# An antibody Fv against a bacterial spermatogenesis-associated protein 20-like TRX domain-containing protein

Target sequence: MKIPNQLADSRSPYLLQHADNPVDWKTWSEPAFDEARDLDVPIFLSIGYSTCHWCHVMAHESFENEKIAAEMNDRFVNIKVDLEERPDVDRIYMAYVQSLTGSGGWPMSVWLTPDRKPFYGGTYFPLTTVAGG

Starting Fv, with VH and VL each numbered sequentially: VH: EVQLQESGPSLVKPSQTLSLTCSVTGDSITNGAWSWIRKFPGNKLEYMGYISYKGTTYYHPSLKSRISITRDTSKNQHYLQLSSVTTEDTATYYCANFSLEYWGEGTLVTVSA VL: DIVLTQSPATLSVTPGDSVSLSCRASQSVIQDLHWYQQKSHESPRLLIKYAKYRNSGIPSRFSGSGSGTDFTLSINSVETEDFGMYFCQQDRSRLLTFGGGTKLEIK

This is the structural model for those sequences.
């Protein structure tokens, strides 16, 4: 596991705050999608922004937890998006989450196939309940 | 556009401390992580370590007892110190950003009695 | 440590030739393999990131391929400004390592 992760080069204050997470975060990029295809694993997509209160709460509960991060790194390619940099990405997956759950908001968590097709997701929830299944 | 420039003495005596400065323009050093790399005679490149946006460091294991990377955010500079140098530390020293996309011009440091 | 082995050590070609440079990793780096050019008296220049993605401003005659342990940098129709050293570099681990380089020289 590489610390800091790939976000250490980011100019986004939001992404930089997560560069020292034990989760091996990648940017929204073709190399990240290629890795998911090569490893044949889903993508975990996390979307938020720097002043988002619940985004910081989720980071403390989940992404800074070494045990949860180890499971995430083993099971997924993990991508973090700052919606202020990529409102286009936010818009696509917010539409999915709204259609799935009836509501939207941030932080947003979406699980994707390597071809970026969503198959699970929601807004804020502690990932400790997802680690079992 | 980010630009990096190394500076410091070009000649250091054995057992002394090599000290170099990397001056960064075009961005704040709090907006990323910053690396030091050296190139030995014979074209061998060695990653030395980095300093993160928060000031956290990582060092090459073989250098861990001799290396220090620090920064001064008010001057937008980061620094390399390598203690107890020998002639085997003769190299061109570069600073770069974390992903090694932007490199300084490099500075040759010769360690000689 | 992840050792990167580059071959050949030296490659002598005429401008206009097409060439391939090899980099082999001692263990899988998946796609975390990057290519640099370094000409005399210059700093390294990032050419290809993540095995196959050209960095901004890099001519289309440069391309990369491979994954896992075996990687190739290809130069279609070598130009006179292309002569120099070429290095591969991995960042799959915290200890970033470089290959020993391939010298591309005029025949």
């Amino acid at each position: 596991m590489k610390i800091p992760n790939q976000l250490a080069d980011s100019r986004s204050p939001y992404l930089l705050q997560h560069a020292d997470n034990p989760v091996d975060w990648k940017t929204w990029s073709e190399p990240a999608f290629d890795e998911a295809r090569d490893l044949d694993v889903p993508i975990f997509l996390s979307i938020g922004y720097s002043t988002c209160h619940w985004c910081h709460v989720m980071a403390h509960e989940s992404f800074e937890n070494e045990k949860i991060a180890a499971e995430m790194n083993d099971r997924f390619v993990n991508i973090k998006v700052d919606l202020e940099e990529r409102p286009d990405v936010d818009r696509i997956y917010m539409a999915y989450v709204q259609s799935l759950t009836g509501s939207g908001g941030w932080p947003m968590s979406v699980w994707l196939t390597p071809d970026r097709k969503p198959f699970y997701g929601g807004t804020y929830f502690p990932l400790t309940t997802v680690a079992g299944g | 556009e980010v630009q990096l420039q190394e500076s410091g003495p070009s000649l250091v005596k054995p057992s002394q401390t090599l000290s170099l400065t990397c001056s960064v323009t075009g961005d704040s050093i709090t907006n990323g992580a910053w690396s030091w790399i050296r190139k030995f005679p014979g074209n061998k490149l060695e990653y030395m370590g980095y300093i993160s946006y928060k000031g956290t460091t990582y060092y090459h294991p073989s250098l861990k007892s001799r290396i220090s990377i620090t920064r001064d955010t008010s001057k937008n500079q980061h620094y390399l110190q390598l203690s107890s140098v020998t002639t085997e530390d003769t190299a061109t020293y570069y600073c770069a950003n974390f992903s090694l996309e932007y490199w300084g011009e490099g500075t040759l440091v010769t360690v000689s009695a | 440590d992840i050792v990167l082995t580059q071959s050949p050590a030296t490659l002598s070609v005429t401008p206009g030739d097409s060439v391939s440079l090899s980099c082999r990793a001692s263990q899988s780096v998946i796609q975390d393999l990057h290519w640099y050019q370094q000409k005399s008296h210059e700093s390294p220049r990032l050419l290809i990131k993540y095995a196959k993605y050209r960095n901004s401003g890099i001519p289309s005659r440069f391309s990369g391929s491979g994954s896992g342990t075996d990687f190739t940098l290809s130069i279609n129709s070598v130009e006179t400004e292309d002569f120099g050293m070429y290095f591969c570099q991995q960042d799959r681990s915290r200890l970033l390592t470089f290959g020993g380089g391939t010298k591309l020289e005029i025949k």

None of these binders has been made or assayed, and all structures and binding effects are computed.

## VH A33S, VH Y50T and VL D32N

VH Ala33 makes a backbone hydrogen bond with target Ala8, VH Tyr50 bonds to the target's Ile3 backbone and rests on Pro4, and VL Asp32 lies near the like-charged target Glu35. According to the prediction, this variant binds more weakly than the starting Fv, which remains the working design.

Ser33 keeps the backbone bond and Asn32 only grazes Glu35. Thr50 loses the target, probably because it is too short. VH Tyr58 moves against Ile3 and Pro4, but the salt bridge from VL Asp91 to target Lys2 disappears.

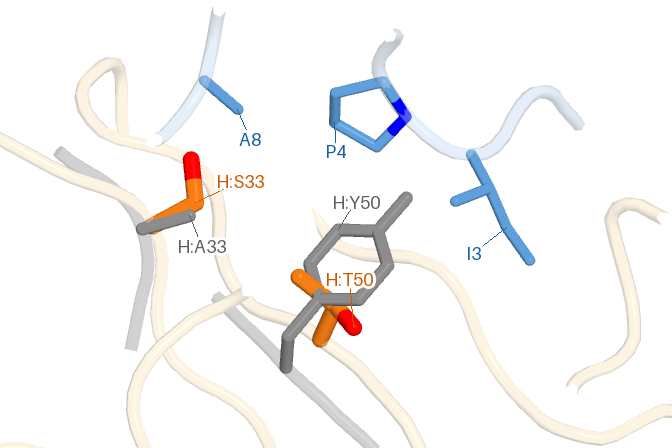
VH A33S and Y50T beside target Ile3, Pro4 and Ala8, with old side chains gray, new ones orange and target residues blue. Dashes in these pictures mark polar contacts in a single prediction; only those that persist from model to model count as bonds in the text.

## VH D27P and VL Y53T

VH Asp27 forms a salt bridge with target Arg11, while VL Tyr53 covers target Glu30 and Pro31 and hydrogen-bonds to Asp34. Following these swaps, binding is expected to be far weaker.

Pro27 makes no lasting contact, and Thr53 reaches only Pro31. The salt bridges from VL Lys52 to target Asp34 and VL Asp91 to target Lys2 also go. Losing both a charge pair and a broad ring plausibly explains the drop.

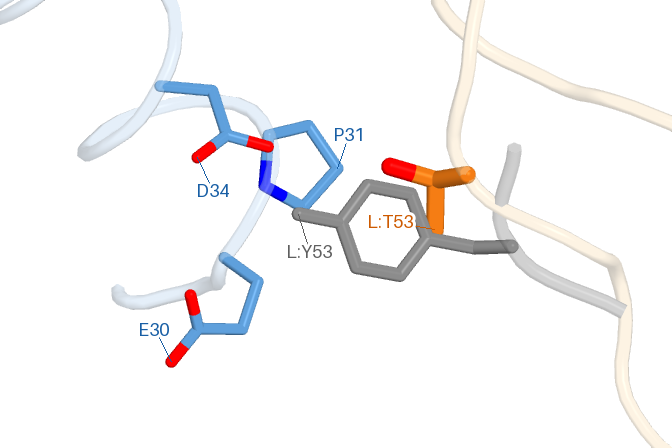
VL Y53T beside target Glu30, Pro31 and Asp34.

## VH A33K and VL Y50I

VH Ala33 lies backbone to backbone with target Ala8, and VL Tyr50 hydrogen-bonds to target Gln6 and leans on Pro31. The predicted outcome is a large loss of affinity.

No reliable complex emerges, so new contacts cannot be read. Lysine may crowd the close backbone approach, and isoleucine lacks tyrosine's ring and hydroxyl.

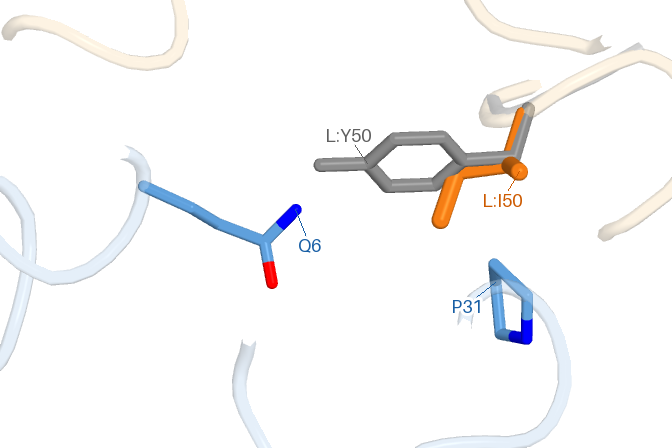
VL Y50I laid onto the working design's pose, with target Gln6 and Pro31.

## VH D27N, VH G32V and VL Y53W

VH Asp27 pairs with target Arg11, VH Gly32 skims target Ala8, Ser10 and Leu16, and VL Tyr53 engages target Glu30, Pro31 and Asp34. The prediction has this variant binding less well than the working design.

Trp53 preserves the tyrosine's contacts, but neutral Asn27 only brushes Arg11 and Val32 adds little. VH Tyr50, Tyr53 and Lys54 lose their polar links to target Ile3, Leu16 and Asp20, suggesting that the cost falls on VH.

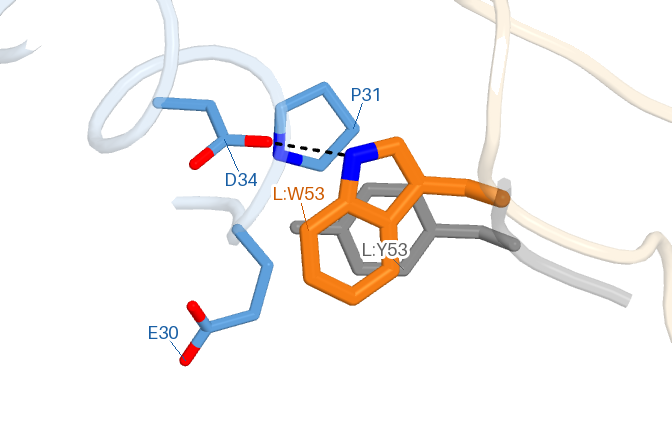
VL Y53W beside target Glu30, Pro31 and Asp34.

## VH N31S, VH F98N, VH S99G and VL D91G

In CDR-H3, VH Phe98 nestles against target Pro4, Ala8 and Asp9, and both it and VH Ser99 hydrogen-bond to Asp9. VH Asn31 grazes target Ser10 and Leu16, and VL Asp91 holds target Lys2. With all four replaced, the target is expected to be bound much more weakly.

The model finds no dependable placement. Removing a ring, a hydroxyl and a charge together probably strips away too much of the interface.

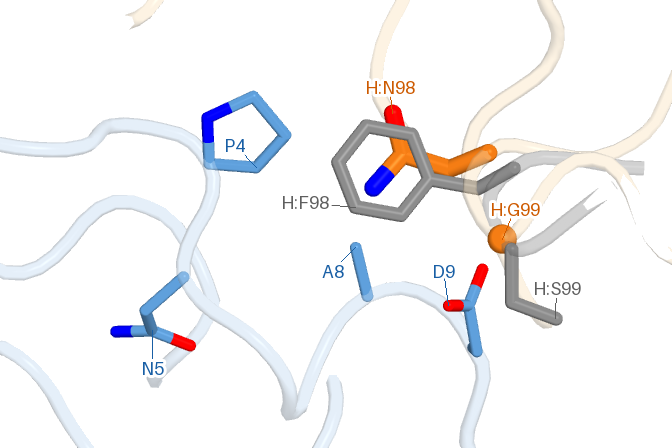
VH F98N and S99G beside target Pro4, Asn5, Ala8 and Asp9.

## VH S99D and VL S93N

VH Ser99 hydrogen-bonds to target Asp9, whereas VL Ser93 hardly meets target Lys2. The computed result is a steep fall in affinity.

The binding geometry is unresolved. Asp99 is the likelier cause, since it would replace a hydrogen-bond donor with a negative charge facing another.

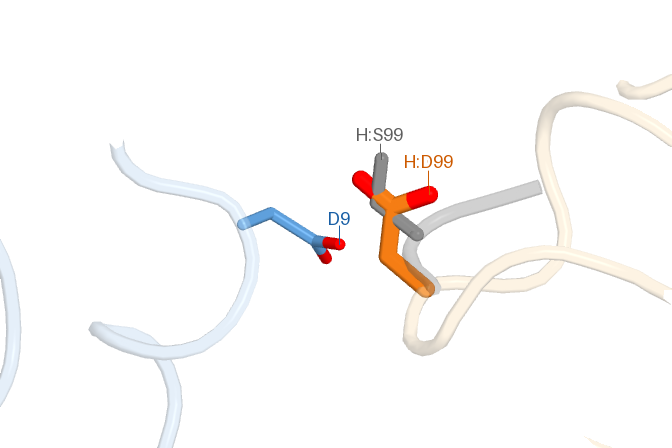
VH S99D beside target Asp9.

## VH Y53K, VL D32E and VL R94S

VH Tyr53 lies on target Leu16 and bonds to its backbone, VL Asp32 sits near target Glu35, and VL Arg94 bonds to the target's Ile3 backbone. According to the prediction, the variant binds far worse than the working design.

It has no convincing pose. Two backbone hydrogen bonds may be lost, and the longer Glu32 could bring its charge nearer Glu35.

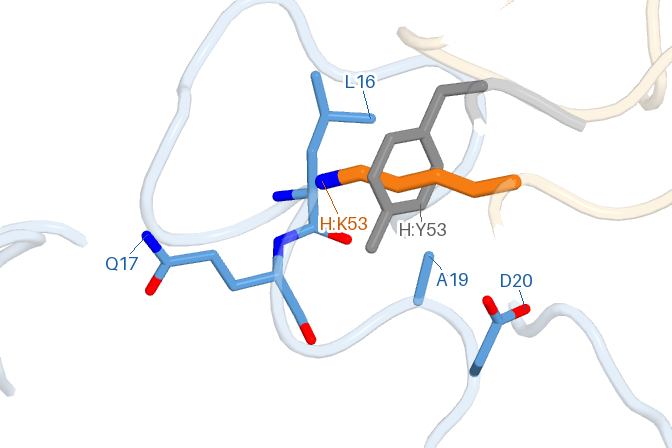
VH Y53K beside target Leu16, Gln17, Ala19 and Asp20.

## VH T56S, VL Y53F and VL R54S

VH Thr56 brushes target Asp20, VL Tyr53 contacts target Glu30, Pro31 and Asp34, and VL Arg54 has no regular partner on the target. Following these swaps, binding is predicted to tighten, and the variant becomes the working design.

Neither serine holds a contact. Phe53 lies against all three of the tyrosine's partners, while VL Gln31 picks up a hydrogen bond to Asp34. The ring thus seems to matter more than its hydroxyl, although no single swap can be credited.

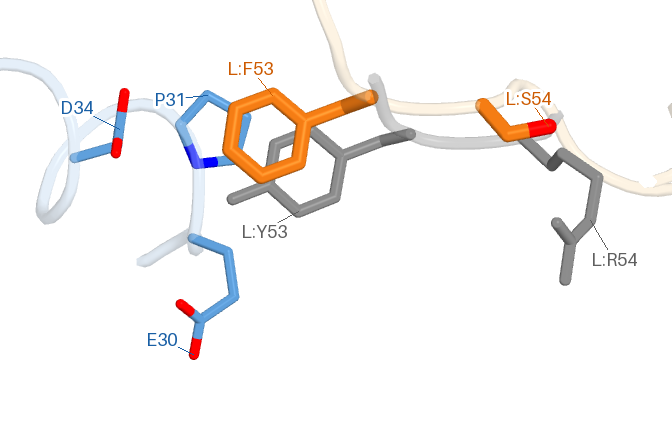
VL Y53F and R54S with target Glu30, Pro31 and Asp34.

## VH A33L, VH N97Y, VL D32K and VL Y50N

VH Ala33 bonds to the backbone of target Ala8, and VH Asn97 skims target Asp9. VL Asp32 neighbors target Glu35, and VL Tyr50 meets target Gln6 and Pro31. The predicted outcome is a severe loss of affinity.

No trustworthy structure results. Lys32 should complement Glu35, but any benefit may be outweighed by added bulk near Ala8 and Asp9 or by removal of the VL Tyr50 ring.

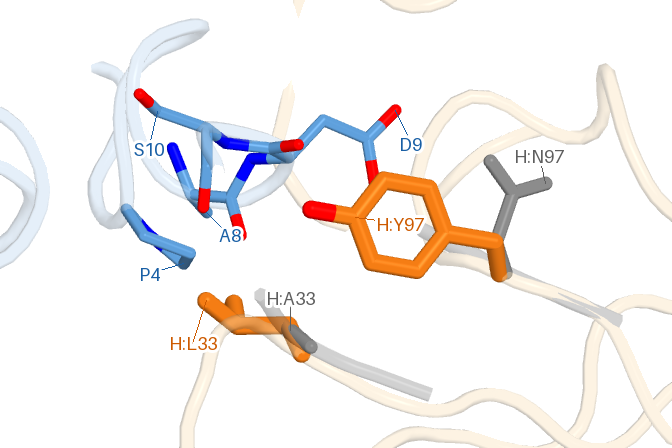
VH A33L and N97Y laid onto the working design's pose, with target Pro4, Ala8, Asp9 and Ser10.

## VH Y50L, VH N97D, VL Y50Q and VL R92P

VH Tyr50 contacts target Ile3 and Pro4, VH Asn97 borders target Asp9, and VL Tyr50 contacts target Gln6 and Pro31. VL Arg92 here pairs with target Asp24, close to Lys26. The prediction places this variant's binding far below the working design's.

Its pose is uncertain. Asp97 could repel Asp9, Pro92 could distort CDR-L3, and Gln50 offers Pro31 no ring, but these effects cannot be separated.

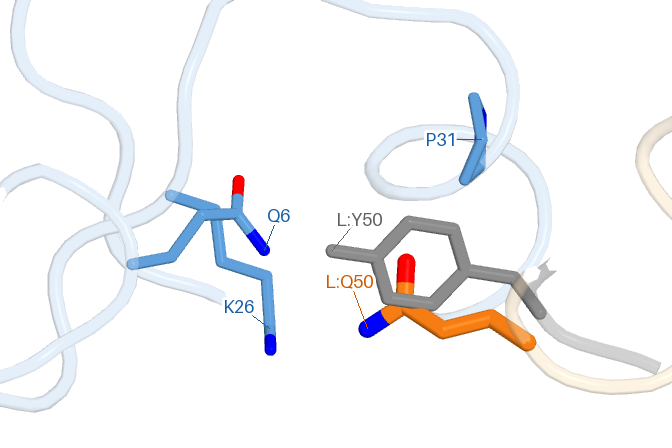
VL Y50Q laid onto the working design's pose, with target Gln6, Lys26 and Pro31.

## VH N31S, VL Q31F, VL Y50S and VL K52S

VH Asn31 now rests on target Arg11. VL Gln31 and Lys52 hold target Asp34 by a hydrogen bond and a salt bridge, Gln31 also touches Glu35, and VL Tyr50 meets target Gln6 and Pro31. After these swaps, much weaker binding is expected.

The complex cannot be modelled reliably. The VL changes remove both polar partners of Asp34 along with a ring, which probably loosens the grip on this acidic helix.

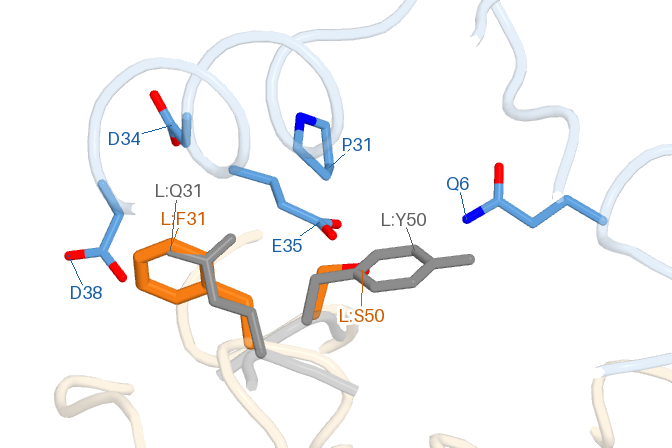
VL Q31F and Y50S beside target Gln6, Pro31, Asp34, Glu35 and Asp38.

## VH Y53F, VH S99F and VL R94H

VH Tyr53 and VL Arg94 lie against target Leu16 and Ile3 respectively and bond to their backbones, while VH Ser99 bonds to target Asp9. The computed outcome is a large drop in affinity.

No clear binding mode appears. Both phenylalanines lack the hydroxyls they replace, and Phe99 would put a bulky nonpolar group against a carboxylate, a likely penalty.

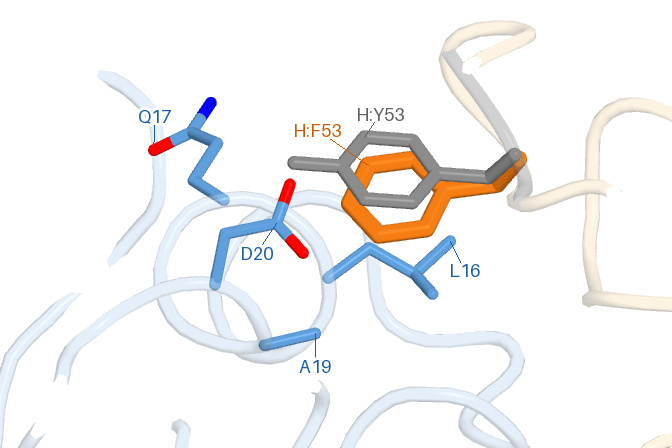
VH Y53F laid onto the working design's pose, with target Leu16, Gln17, Ala19 and Asp20.

## VH Y50L, VL I30L, VL Q31R and VL F53Y

VH Tyr50 contacts target Ile3 and Pro4. VL Ile30 rests on target Glu35 and Leu39, VL Gln31 meets target Asp34 and Glu35, and VL Phe53 covers target Glu30, Pro31 and Asp34. According to the prediction, this variant binds better, and it becomes the working design.

Arg31 forms a salt bridge with target Asp38, Tyr53 regains its Asp34 bond, and Leu30 keeps the isoleucine's contacts. Leu50 retains Pro4, which threonine did not, and VH Tyr58 settles on target Met1 and Ile3. The new charge pair plausibly helps offset lost contacts, including the bridge from VH Lys54 to target Asp20.

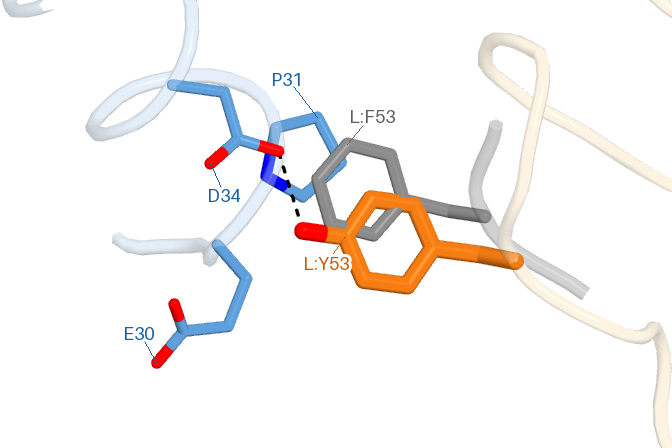
VL F53Y beside target Glu30, Pro31 and Asp34.

## VH A33S and VL S93T

VH Ala33 has its backbone bond to target Ala8, and VL Ser93 has no persistent target contact. Following these swaps, the target is predicted to be bound about as well as before, so the working design stands.

Ser33 only grazes Ala8 and Thr93 stays clear, while VH Lys54 regains target Asp20. These changes may cancel.

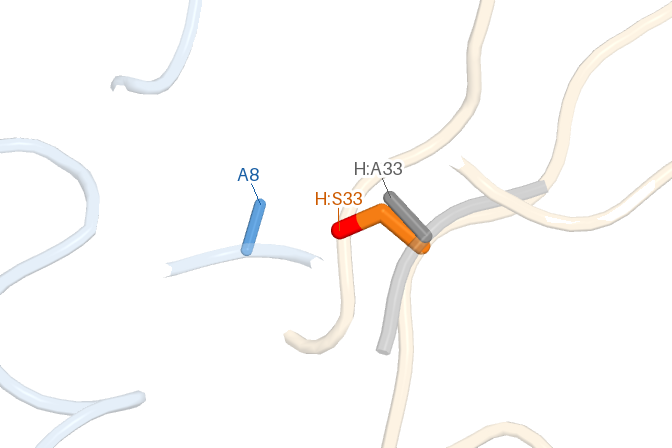
VH A33S beside target Ala8.

## VL S93T and VL L95Y

Neither VL Ser93 nor VL Leu95, both in CDR-L3, consistently touches the target. The predicted outcome is a gain of affinity, and both swaps enter the working design.

Thr93 just reaches target Lys2, and Tyr95 makes no steady contact. VL Asp91 gains a backbone bond to Lys2 and VH Lys54 bridges to target Asp20, while VH Tyr58 leaves target Met1. The preceding variant had Thr93 and that bridge without improving, so Tyr95 may act indirectly by supporting the loop.

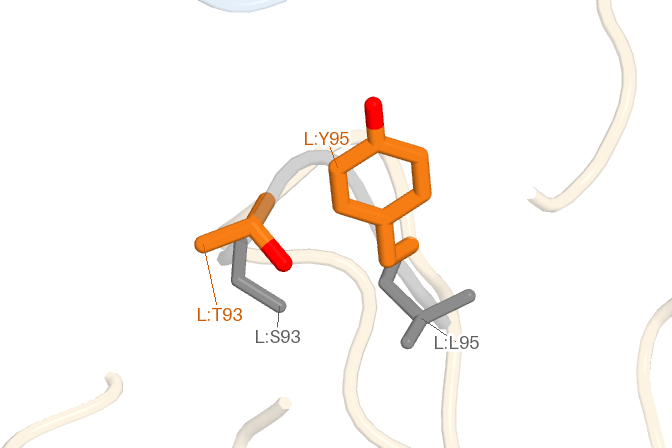
VL S93T and L95Y, with no target residue near enough to draw.

## VH N31S and VH K54S

VH Asn31 skims target Ser10, Arg11 and Leu16, and VH Lys54 forms its salt bridge with target Asp20. The prediction shows essentially unchanged binding, and the working design is kept.

Ser31 makes the same light contacts, and Ser54 hydrogen-bonds to Asp20. A neutral polar partner apparently suffices there.

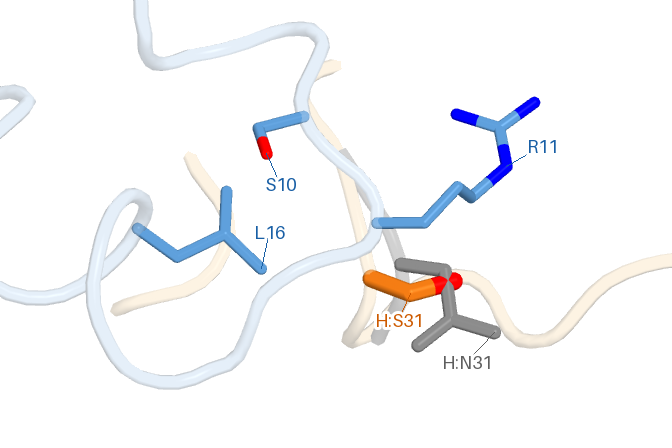
VH N31S beside target Ser10, Arg11 and Leu16.

## VL D32E, VL Y50M, VL R92K and VL T93V

VL Asp32 lies near target Glu35, which pairs with VL Arg92 close to target Lys26. VL Tyr50 rests on target Pro31, and VL Thr93 brushes target Lys2. With these swaps, binding is expected to weaken greatly.

No credible pose is found. Glu32 may increase repulsion with Glu35, and flexible methionine may cover Pro31 less well than a ring.

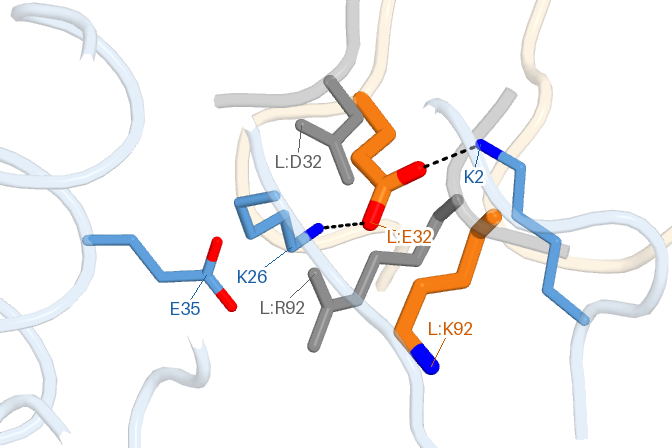
VL D32E and R92K beside target Lys2, Lys26 and Glu35.

## What the predictions favor

The best design carries VH Y50L and T56S with VL I30L, Q31R, R54S, S93T and L95Y. Its interface is modelled with confidence, and its predicted binding is far better than that of the starting Fv.

Final Fv: VH: EVQLQESGPSLVKPSQTLSLTCSVTGDSITNGAWSWIRKFPGNKLEYMGLISYKGSTYYHPSLKSRISITRDTSKNQHYLQLSSVTTEDTATYYCANFSLEYWGEGTLVTVSA VL: DIVLTQSPATLSVTPGDSVSLSCRASQSVLRDLHWYQQKSHESPRLLIKYAKYSNSGIPSRFSGSGSGTDFTLSINSVETEDFGMYFCQQDRTRYLTFGGGTKLEIK

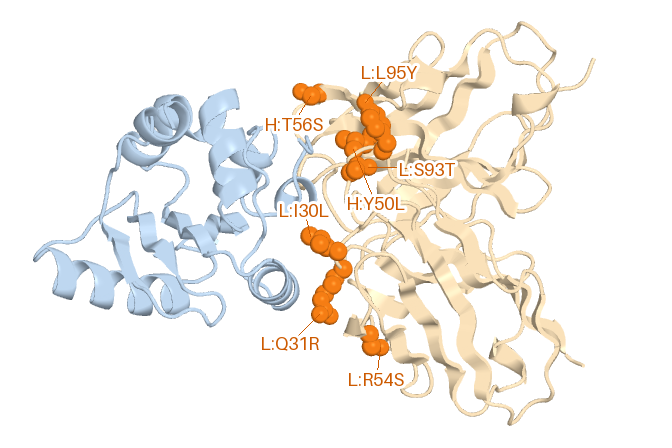
The final complex, with the target pale blue, the binder pale orange and side chains that differ from the start as orange spheres.

Against the target's N-terminal region, the predictions favor nonpolar packing around Pro4 from VH Leu50, Tyr58 and Phe98, a small VH residue 33 beside Ala8, and a small hydrogen-bond donor at VH 99 for Asp9. VH Asp27 complements target Arg11, VH Tyr53 covers target Leu16, and target Asp20 accepts lysine or serine at VH 54.

Along the target's acidic helix, they favor aromatic rings at VL 50 and 53 over Pro31, an aliphatic VL residue 30 against Leu39, and arginines at VL 31 and 92 for Asp38 and Glu35. Tyrosine at VL 95 may help from outside the interface.

Because swaps always came in groups, the cautions are inferences. The predictions argue against bulk at VH 33, acidic or large residues facing target Asp9, a longer acid at VL 32, and removal of VH Asp27 or the VL 53 ring. Every variant that replaced VL Tyr50 was predicted to bind far worse, so that residue is best retained.